# Mutating a minibinder against an HK97 gp10 family phage protein

The target was an HK97 gp10 family phage protein from Propionibacteriaceae.

Target sequence: MPVAEELSERQKAALIRQQLSDANARGEAARAKVLIDEFLAAAKERGLQPRPLKARTLDGHTVKTDKTGWYLRTNHSVALDTEGNYYSLVVPGGWKERLRGVRLQPTLAPLVIGRGGRDGETGDLREFLAWTLDGTIPQD

Starting binder: SRTKYDLADEIRDYIADNDLSEIERAGAYEFLEVLLEYEDFEEEDYDKGRQVFLDLIEELKANQ

The predicted pose of the binder on its target:
């Protein structure tokens, strides 16, 4: 164990890094909210109908969810609901979820979607929202 | 149209017609309980529900 003073300085540095990371995430979410609100208005104006959303378990099964909205990527890995909440549609699950579905919890919307994915579909949230509006992202 | 009660009957027949271990039988009864509590069950859930049950039994067999 390092000396108490040295551990305190290391702990202070880690807390500062965490606070900066949290502030960045909140700032991104606030900017994403503006884009999402614009999407919701445009979807209503254009008559883009939301649909019940399905998710995929980590072992590859498609399951029902309790949310209705629009897929934002061609692989249907993320979505918005009708209130503008953002969801990952890749979930852990077992046989109970396969039978009766999964209840989704929202996550913060990032300004860049698909970062670190292996399917090659990475891009700005603004672009995926525009592609969802113009029919480029299939909703079926 | 087939209901969750029709599926439950099919599963009870399966339990009666197959020599299940204690663990497999307990799993089958848990499946029945969850199935019967599932309020929003519809016809489109029937074939998936059967397959989920069979997969559960197979998984329990493999883990013994």
């Amino acid at each position: 164990m390092p000396v108490a003073e040295e551990l305190s300085e290391r702990q202070k540095a880690a807390l500062i890094r965490q606070q900066l990371s949290d502030a960045n995430a909140r700032g991104e979410a606030a900017r994403a909210k503006v884009l999402i609100d614009e999407f919701l208005a445009a979807a209503k104006e254009r008559g883009l109908q939301p649909r019940p959303l399905k998710a995929r378990t980590l072992d590859g099964h498609t399951v029902k969810t309790d949310k209705t909205g629009w897929y934002l990527r061609t692989n249907h890995s993320v979505a918005l609901d009708t209130e503008g909440n953002y969801y990952s549609l890749v979930v852990p699950g077992g046989w109970k979820e396969r039978l009766r579905g999964v209840r989704l919890q929202p996550t913060l919307a990032p300004l860049v979607i698909g970062r670190g994915g292996r399917d090659g579909e990475t891009g700005d949230l603004r672009e995926f929202l525009a592609w969802t509006l113009d029919g480029t992202i299939p909703q079926d | 149209s087939r209901t969750k009660y029709d599926l439950a009957d099919e599963i009870r027949d399966y339990i009666a017609d197959n020599d299940l271990s204690e663990i497999e039988r307990a799993g089958a009864y848990e499946f029945l309980e969850v199935l019967l509590e599932y309020e929003d069950f519809e016809e489109e859930d029937y074939d998936k529900g059967r397959q989920v049950f069979l997969d559960l039994i197979e998984e329990l067999k493999a883990n013994q």

Nothing here was measured: the structures and binding outcomes are all computed predictions.

## 1. F31K/Y38D/V52I

Predicted binding was far weaker for the binder mutant F31K/Y38D/V52I than for the starting design, which remained the template, the best design so far. Binder F31 had rested against target W95 and L99, and Y38 against target L99 and R100. Placing charges against this largely nonpolar surface was plausibly costly, but the mutant could not be placed reliably, and the effect of V52I could not be separated.

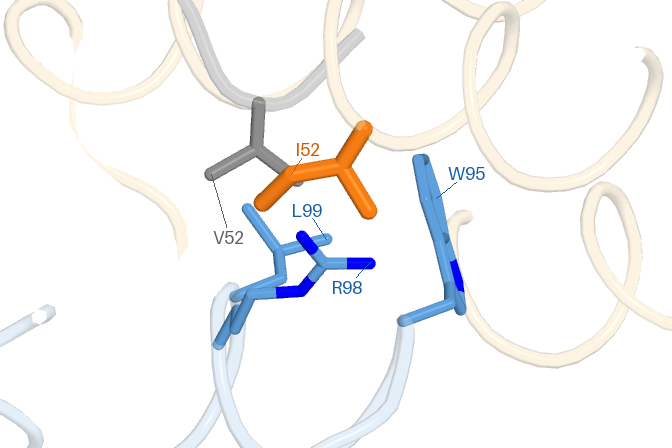
V52I near target W95, R98 and L99, with the old side chain in gray, the new one in orange and target residues in blue. Throughout, dashed lines are the polar contacts of just the one model drawn; the description keeps to bonds found in a majority of the models.

## 2. G49Y

With G49Y, predicted affinity probably fell, and the template was retained. The glycine in binder helix 3 had only grazed target L99, whereas tyrosine lay against that residue and hydrogen-bonded to its backbone. Meanwhile, binder V34 lost contact with target R100, which may have offset the gain.

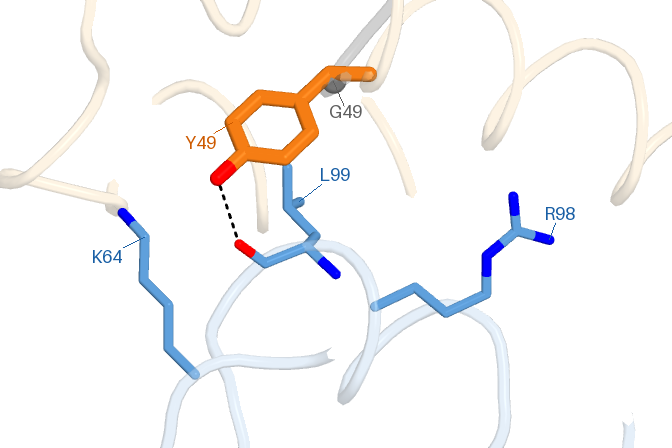
G49Y with target K64, R98 and L99.

## 3. V52A

V52A was predicted to weaken binding greatly and was discarded. The valine in helix 3 had nestled against target W95 and R98, which the shorter alanine hardly reached. Binder K48 also came near target K54, a like charge. Both poorer packing and repulsion could have contributed in this template.

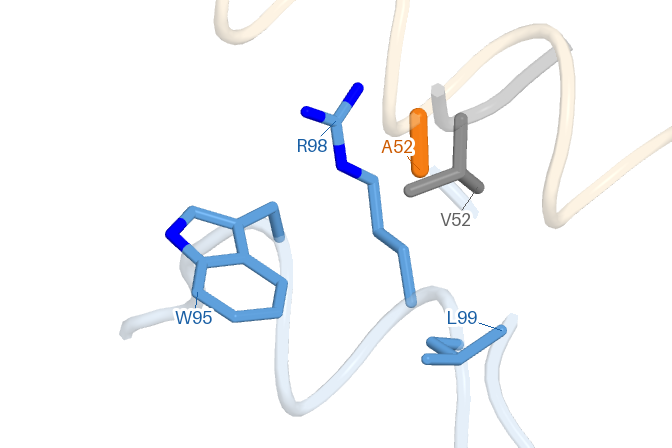
V52A beside target W95, R98 and L99.

## 4. D45S

D45S left predicted affinity about the same and was not adopted. The aspartate in helix 3 had formed a salt bridge with target K64, while the neutral serine made only marginal contact. This ion pair apparently added little, as is common when water competes for the charges.

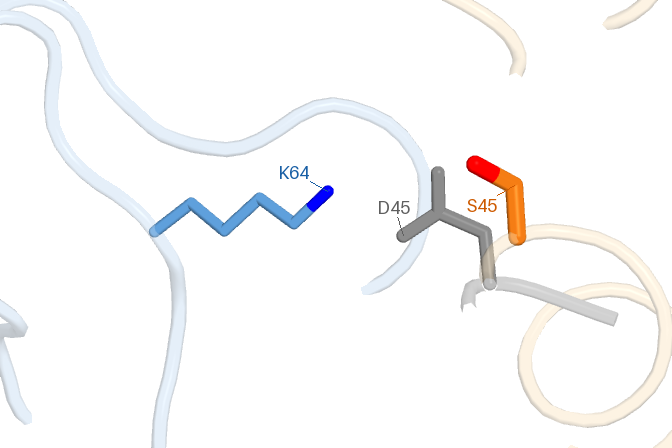
D45S next to target K64.

## 5. D45Q/V52T/D55N

Predicted affinity decreased with D45Q/V52T/D55N, so the template stood. Neutral amides removed the salt bridges from binder D45 to target K64 and from binder D55 to target R98. Threonine, shaped like valine but more polar, kept the packing against target W95 but not R98. Since D45S had been tolerated, the changes around R98 were the likelier cause.

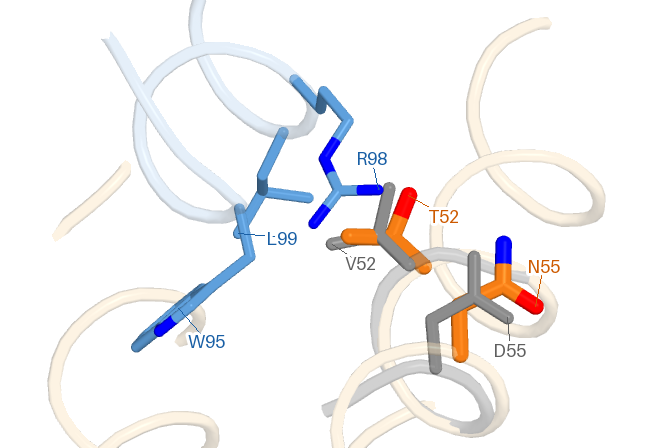
V52T and D55N with target W95, R98 and L99.

## 6. Y38V

Y38V was predicted to strengthen binding, and this mutant became the template. In the binder loop, valine gave up the tyrosine's hydrogen bond to target K64 but still leaned on target L99 and R100. Binder D40 gained a backbone hydrogen bond to K64, and binder V34 exchanged contact with R100 for L99. The smaller side chain may have let the loop settle more favorably.

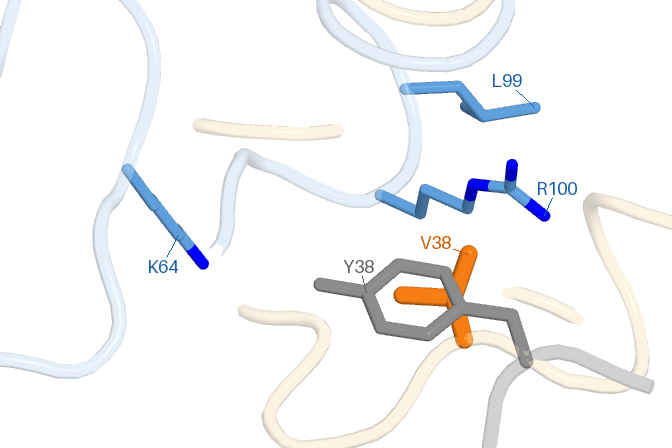
Y38V alongside target K64, L99 and R100.

## 7. L35E/V52A

Predicted affinity fell sharply for L35E/V52A, which was set aside. No dependable model of the complex emerged. L35, in binder helix 2, had touched target L99, and a carboxylate would be a poor partner for that hydrocarbon side chain. However, V52A had already been damaging alone, so the glutamate's share was unknown.

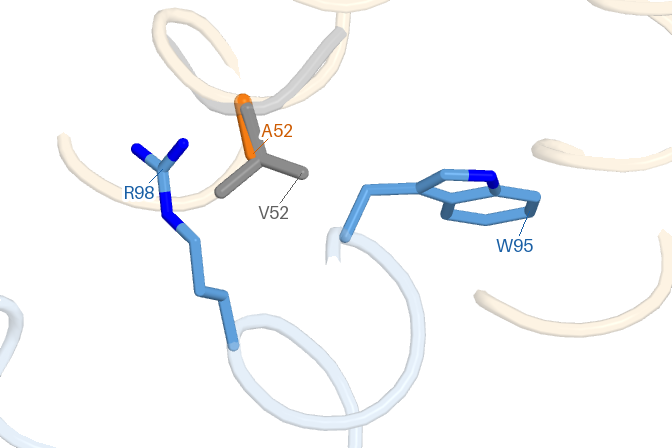
V52A overlaid on the earlier design's pose, with target W95 and R98.

## 8. V52E

V52E was predicted to destabilize the complex and was not kept. Glutamate formed a salt bridge with target R98, but binder D55 lost its own bridge to that arginine, and the valine's packing against target W95 disappeared. Although binder V34 regained target R100, the mutant seemed mainly to have traded one ion pair for another at the cost of nonpolar contact.

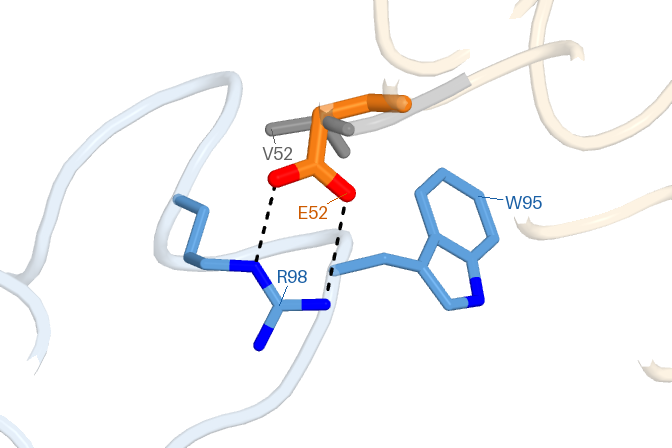
V52E near target W95 and R98.

## 9. E30M/V52A/L56A

For E30M/V52A/L56A, predicted binding was much weaker, leaving the template unchanged. All three original residues had contacted target W95, and binder E30 had also paired with target K96. The mutations removed that negative charge and shortened two side chains, possibly exposing the tryptophan, although the mutant's binding geometry was too uncertain to tell.

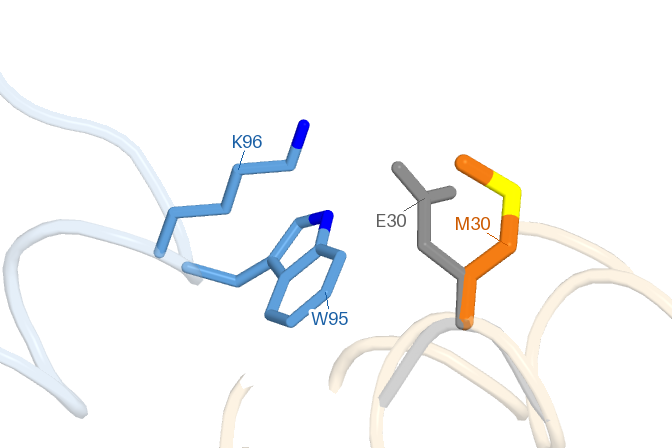
E30M superimposed on the earlier design's pose, with target W95 and K96.

## 10. E30K/V52T/L56A

E30K/V52T/L56A brought a large decrease in predicted affinity and was dropped. Again, the binder's placement was unresolved. Judging from the template, lysine would put a positive charge beside target K96, while threonine and alanine would offer target W95 less hydrophobic surface. Either effect could have mattered.

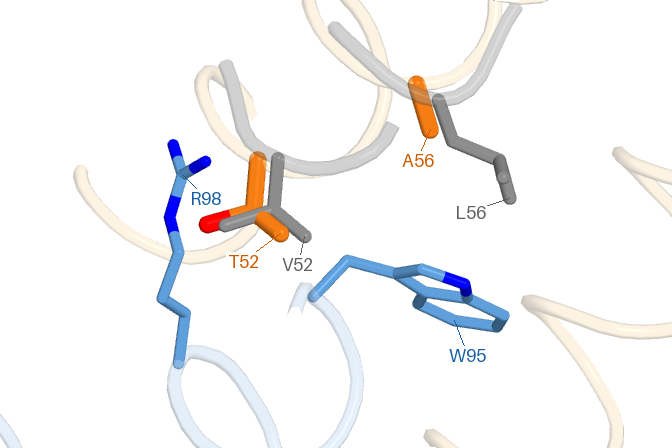
V52T and L56A beside target W95 and R98.

## 11. F31I/L35M/D45R

F31I/L35M/D45R was predicted to destabilize the complex severely and was not carried forward. Binder I31 kept the phenylalanine's contact with target W95 but not with target L99. M35 only brushed L99, and binder V34 and V38 lost their packing against it. Binder R45 set a like charge against target K64, to which binder D40 lost its backbone hydrogen bond. Uncovering L99 and repelling K64 were both plausible causes.

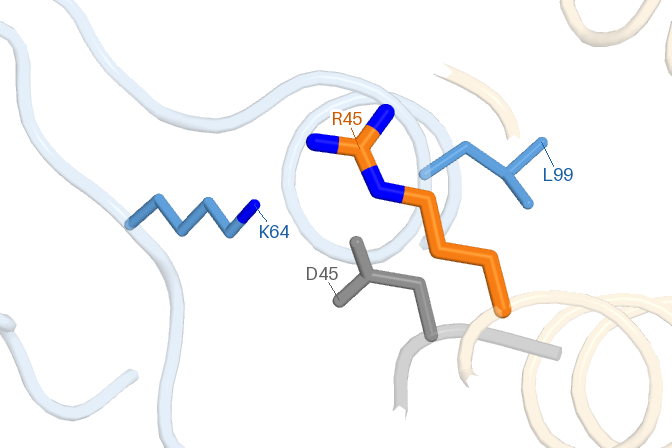
D45R with target K64 and L99.

## 12. E30I/V52Y

Predicted affinity fell steeply with E30I/V52Y, and the template stayed. Isoleucine could not reproduce the salt bridge from binder E30 to target K96, and tyrosine may have been too bulky for the valine's place beside target W95 and R98. With no trustworthy bound arrangement, both explanations remained tentative.

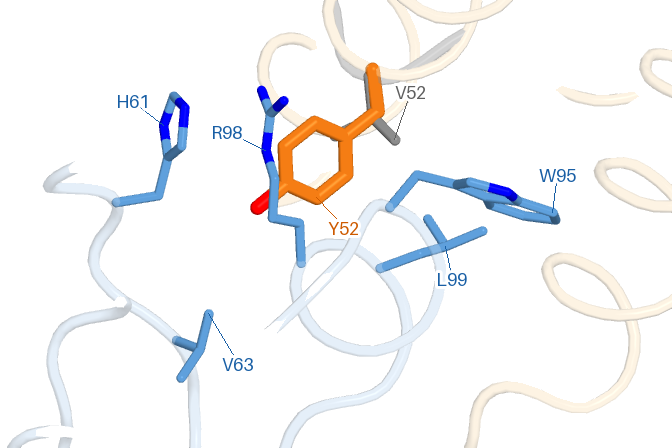
V52Y placed on the earlier design's pose, with target H61, V63, W95, R98 and L99.

## 13. V52A/L56K

Predicted affinity rose with V52A/L56K, making it the new template. Binder A52 packed against target R98 but, unlike valine, not against target W95. Binder K56 maintained the leucine's contact with W95; lysine's long hydrocarbon stem and positive tip can both suit an aromatic ring. Given the earlier result for V52A alone, the effect of alanine seemed to depend on its surroundings, though the contacts did not explain the gain.

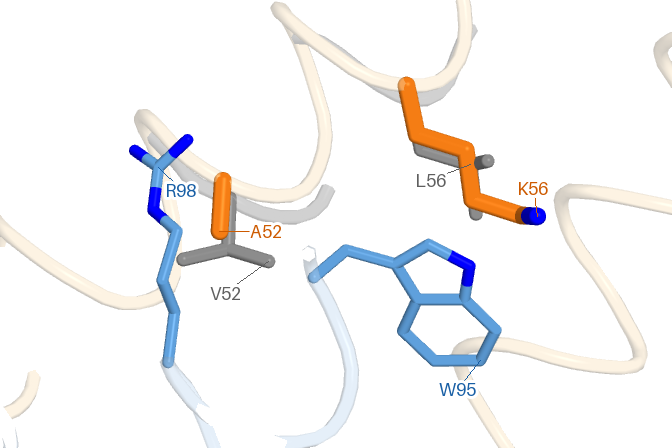
V52A and L56K near target W95 and R98.

## 14. L32I/K56L

L32I/K56L made predicted binding far weaker and was rejected. Binder position 32, in helix 2, had no consistent target contact before or after, and position 56 met target W95 with either side chain. Binder A52, however, lost its hold on target R98. Leucine may have partnered poorly with A52 here, or the branched isoleucine may have disturbed the binder's helices.

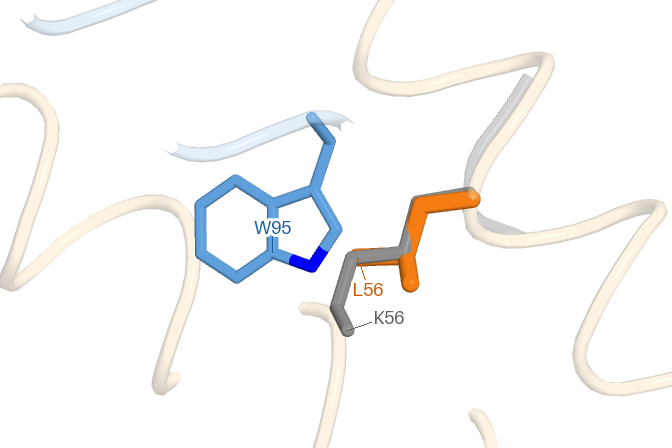
K56L next to target W95.

## 15. Q51F/A52G

Q51F/A52G was predicted to weaken binding substantially, so neither mutation was retained. Binder Q51 had only skimmed target R98, while A52 had packed against it. Glycine removed that methyl group and, being flexible, may have loosened helix 3. The mutant had no well-defined position on the target, leaving the phenylalanine's role unclear.

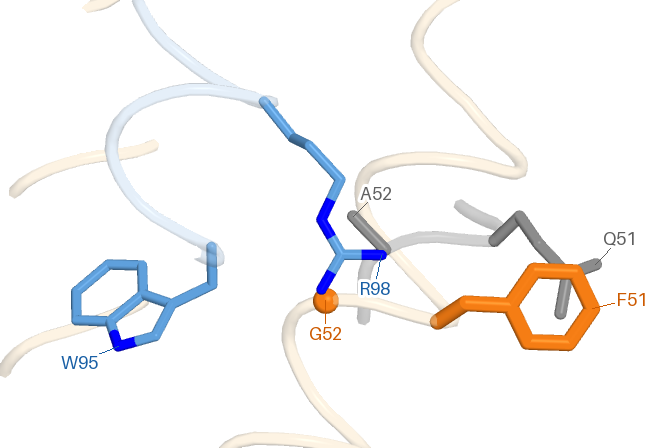
A52G and Q51F with target W95 and R98.

## 16. Y46F

Predicted binding was essentially unchanged by Y46F, and the template kept its tyrosine. Neither side chain at this helix 3 position made lasting contact with the target, so the hydroxyl group appeared to be dispensable.

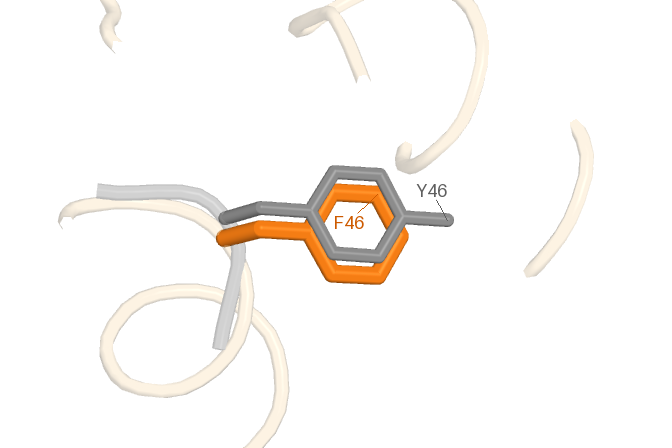
Y46F, with no target residue near enough to be drawn.

## 17. K48L/G49Y/K56L

K48L/G49Y/K56L was predicted to stabilize the complex and became the template. Leucine at binder position 48 removed a positive charge near target K54 and scarcely touched target R98. Y49 added packing against target L99 and a hydrogen bond to its backbone, while L56 preserved contact with target W95. Binder D40 gained packing against target K64, and contact with target R100 passed from binder V38 to V34.

G49Y alone had probably been unfavorable, and K56L had fared badly alongside L32I. Relief of charge repulsion, or extra room for tyrosine beside A52, might explain the difference, but no single mutation could be credited.

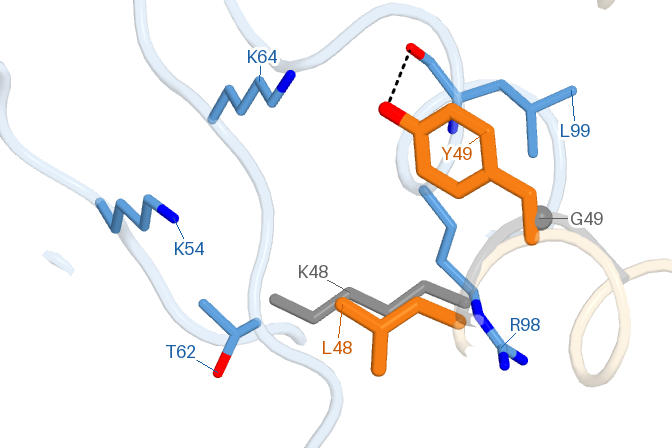
G49Y and K48L among target K54, T62, K64, R98 and L99.

## 18. D40A/A52I/D55T

Predicted affinity decreased for D40A/A52I/D55T, which did not replace the template. Binder A40 kept the backbone hydrogen bond to target K64 but lost the aspartate's salt bridge and packing, and T55 no longer engaged target R98. The larger I52 reached target W95 and L99 as well as R98. Elsewhere, binder E30 gained packing against target K96, while L35 left L99. The lost interactions may have outweighed the added packing.

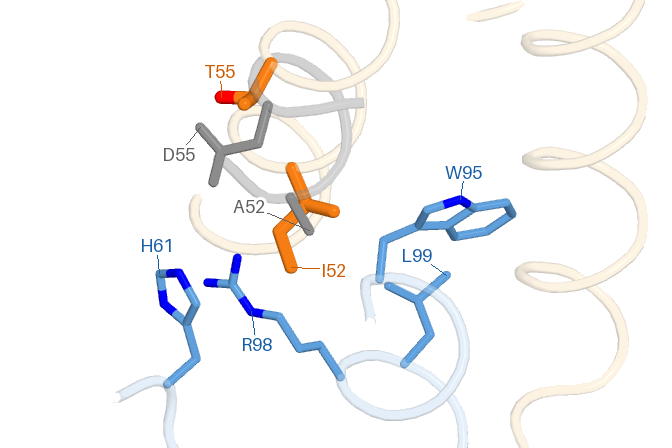
A52I and D55T with target H61, W95, R98 and L99.

## 19. E30M/F31I

With E30M/F31I, predicted binding was much weaker, and the template was kept. The complex could not be modelled convincingly. Methionine lacked the charge that had paired binder E30 with target K96, and isoleucine lacked the broad ring with which F31 had spanned target W95 and L99. Either loss might have been responsible, as neither mutation was tested alone.

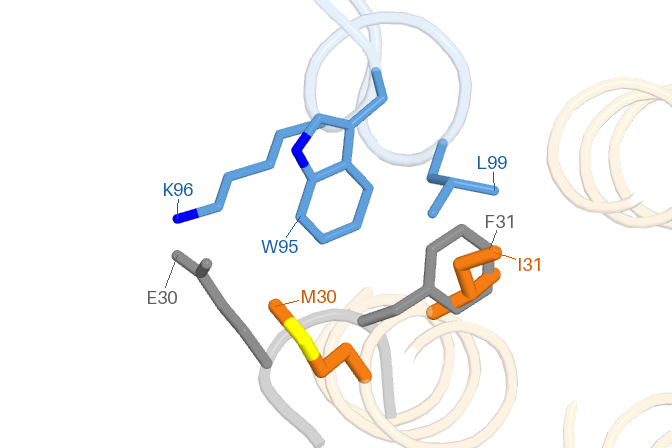
F31I and E30M near target W95, K96 and L99.

## The final design and what the target wants

The best design overall was mutant 17, with far stronger predicted binding than the start and a confidently modelled interface. It carried Y38V/K48L/G49Y/V52A, position 56 having returned to leucine.

Final binder: SRTKYDLADEIRDYIADNDLSEIERAGAYEFLEVLLEVEDFEEEDYDLYRQAFLDLIEELKANQ

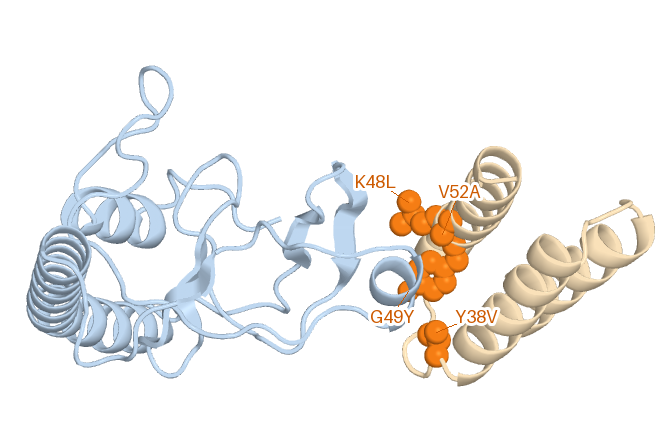
The final complex, with the target in pale blue, the binder in pale orange and side chains that differ from the start as orange spheres.

The predictions favored nonpolar cover for target W95 and L99. Binder F31 and V34 spanned both, L56 met W95, and L35, V38 and Y49 met L99. Valine was preferred to tyrosine at 38. Position 52 suited a small nonpolar side chain, but alanine there, like tyrosine at 49, was favored only in combination. Position 56 accepted leucine or lysine, depending on the other mutations.

Around this patch, the favored designs set acids against the target's basic residues: binder E30 with target K96, D55 with R98, and D40 and D45 with K64, although D45 could become serine at little predicted cost. Mostly through combined mutations, the predictions argued against replacing E30 or F31, removing the acids at 40 and 55, or placing a positive charge beside target K64. They also favored avoiding charged residues at binder positions 31, 35 and 38, and glycine, glutamate or tyrosine at 52.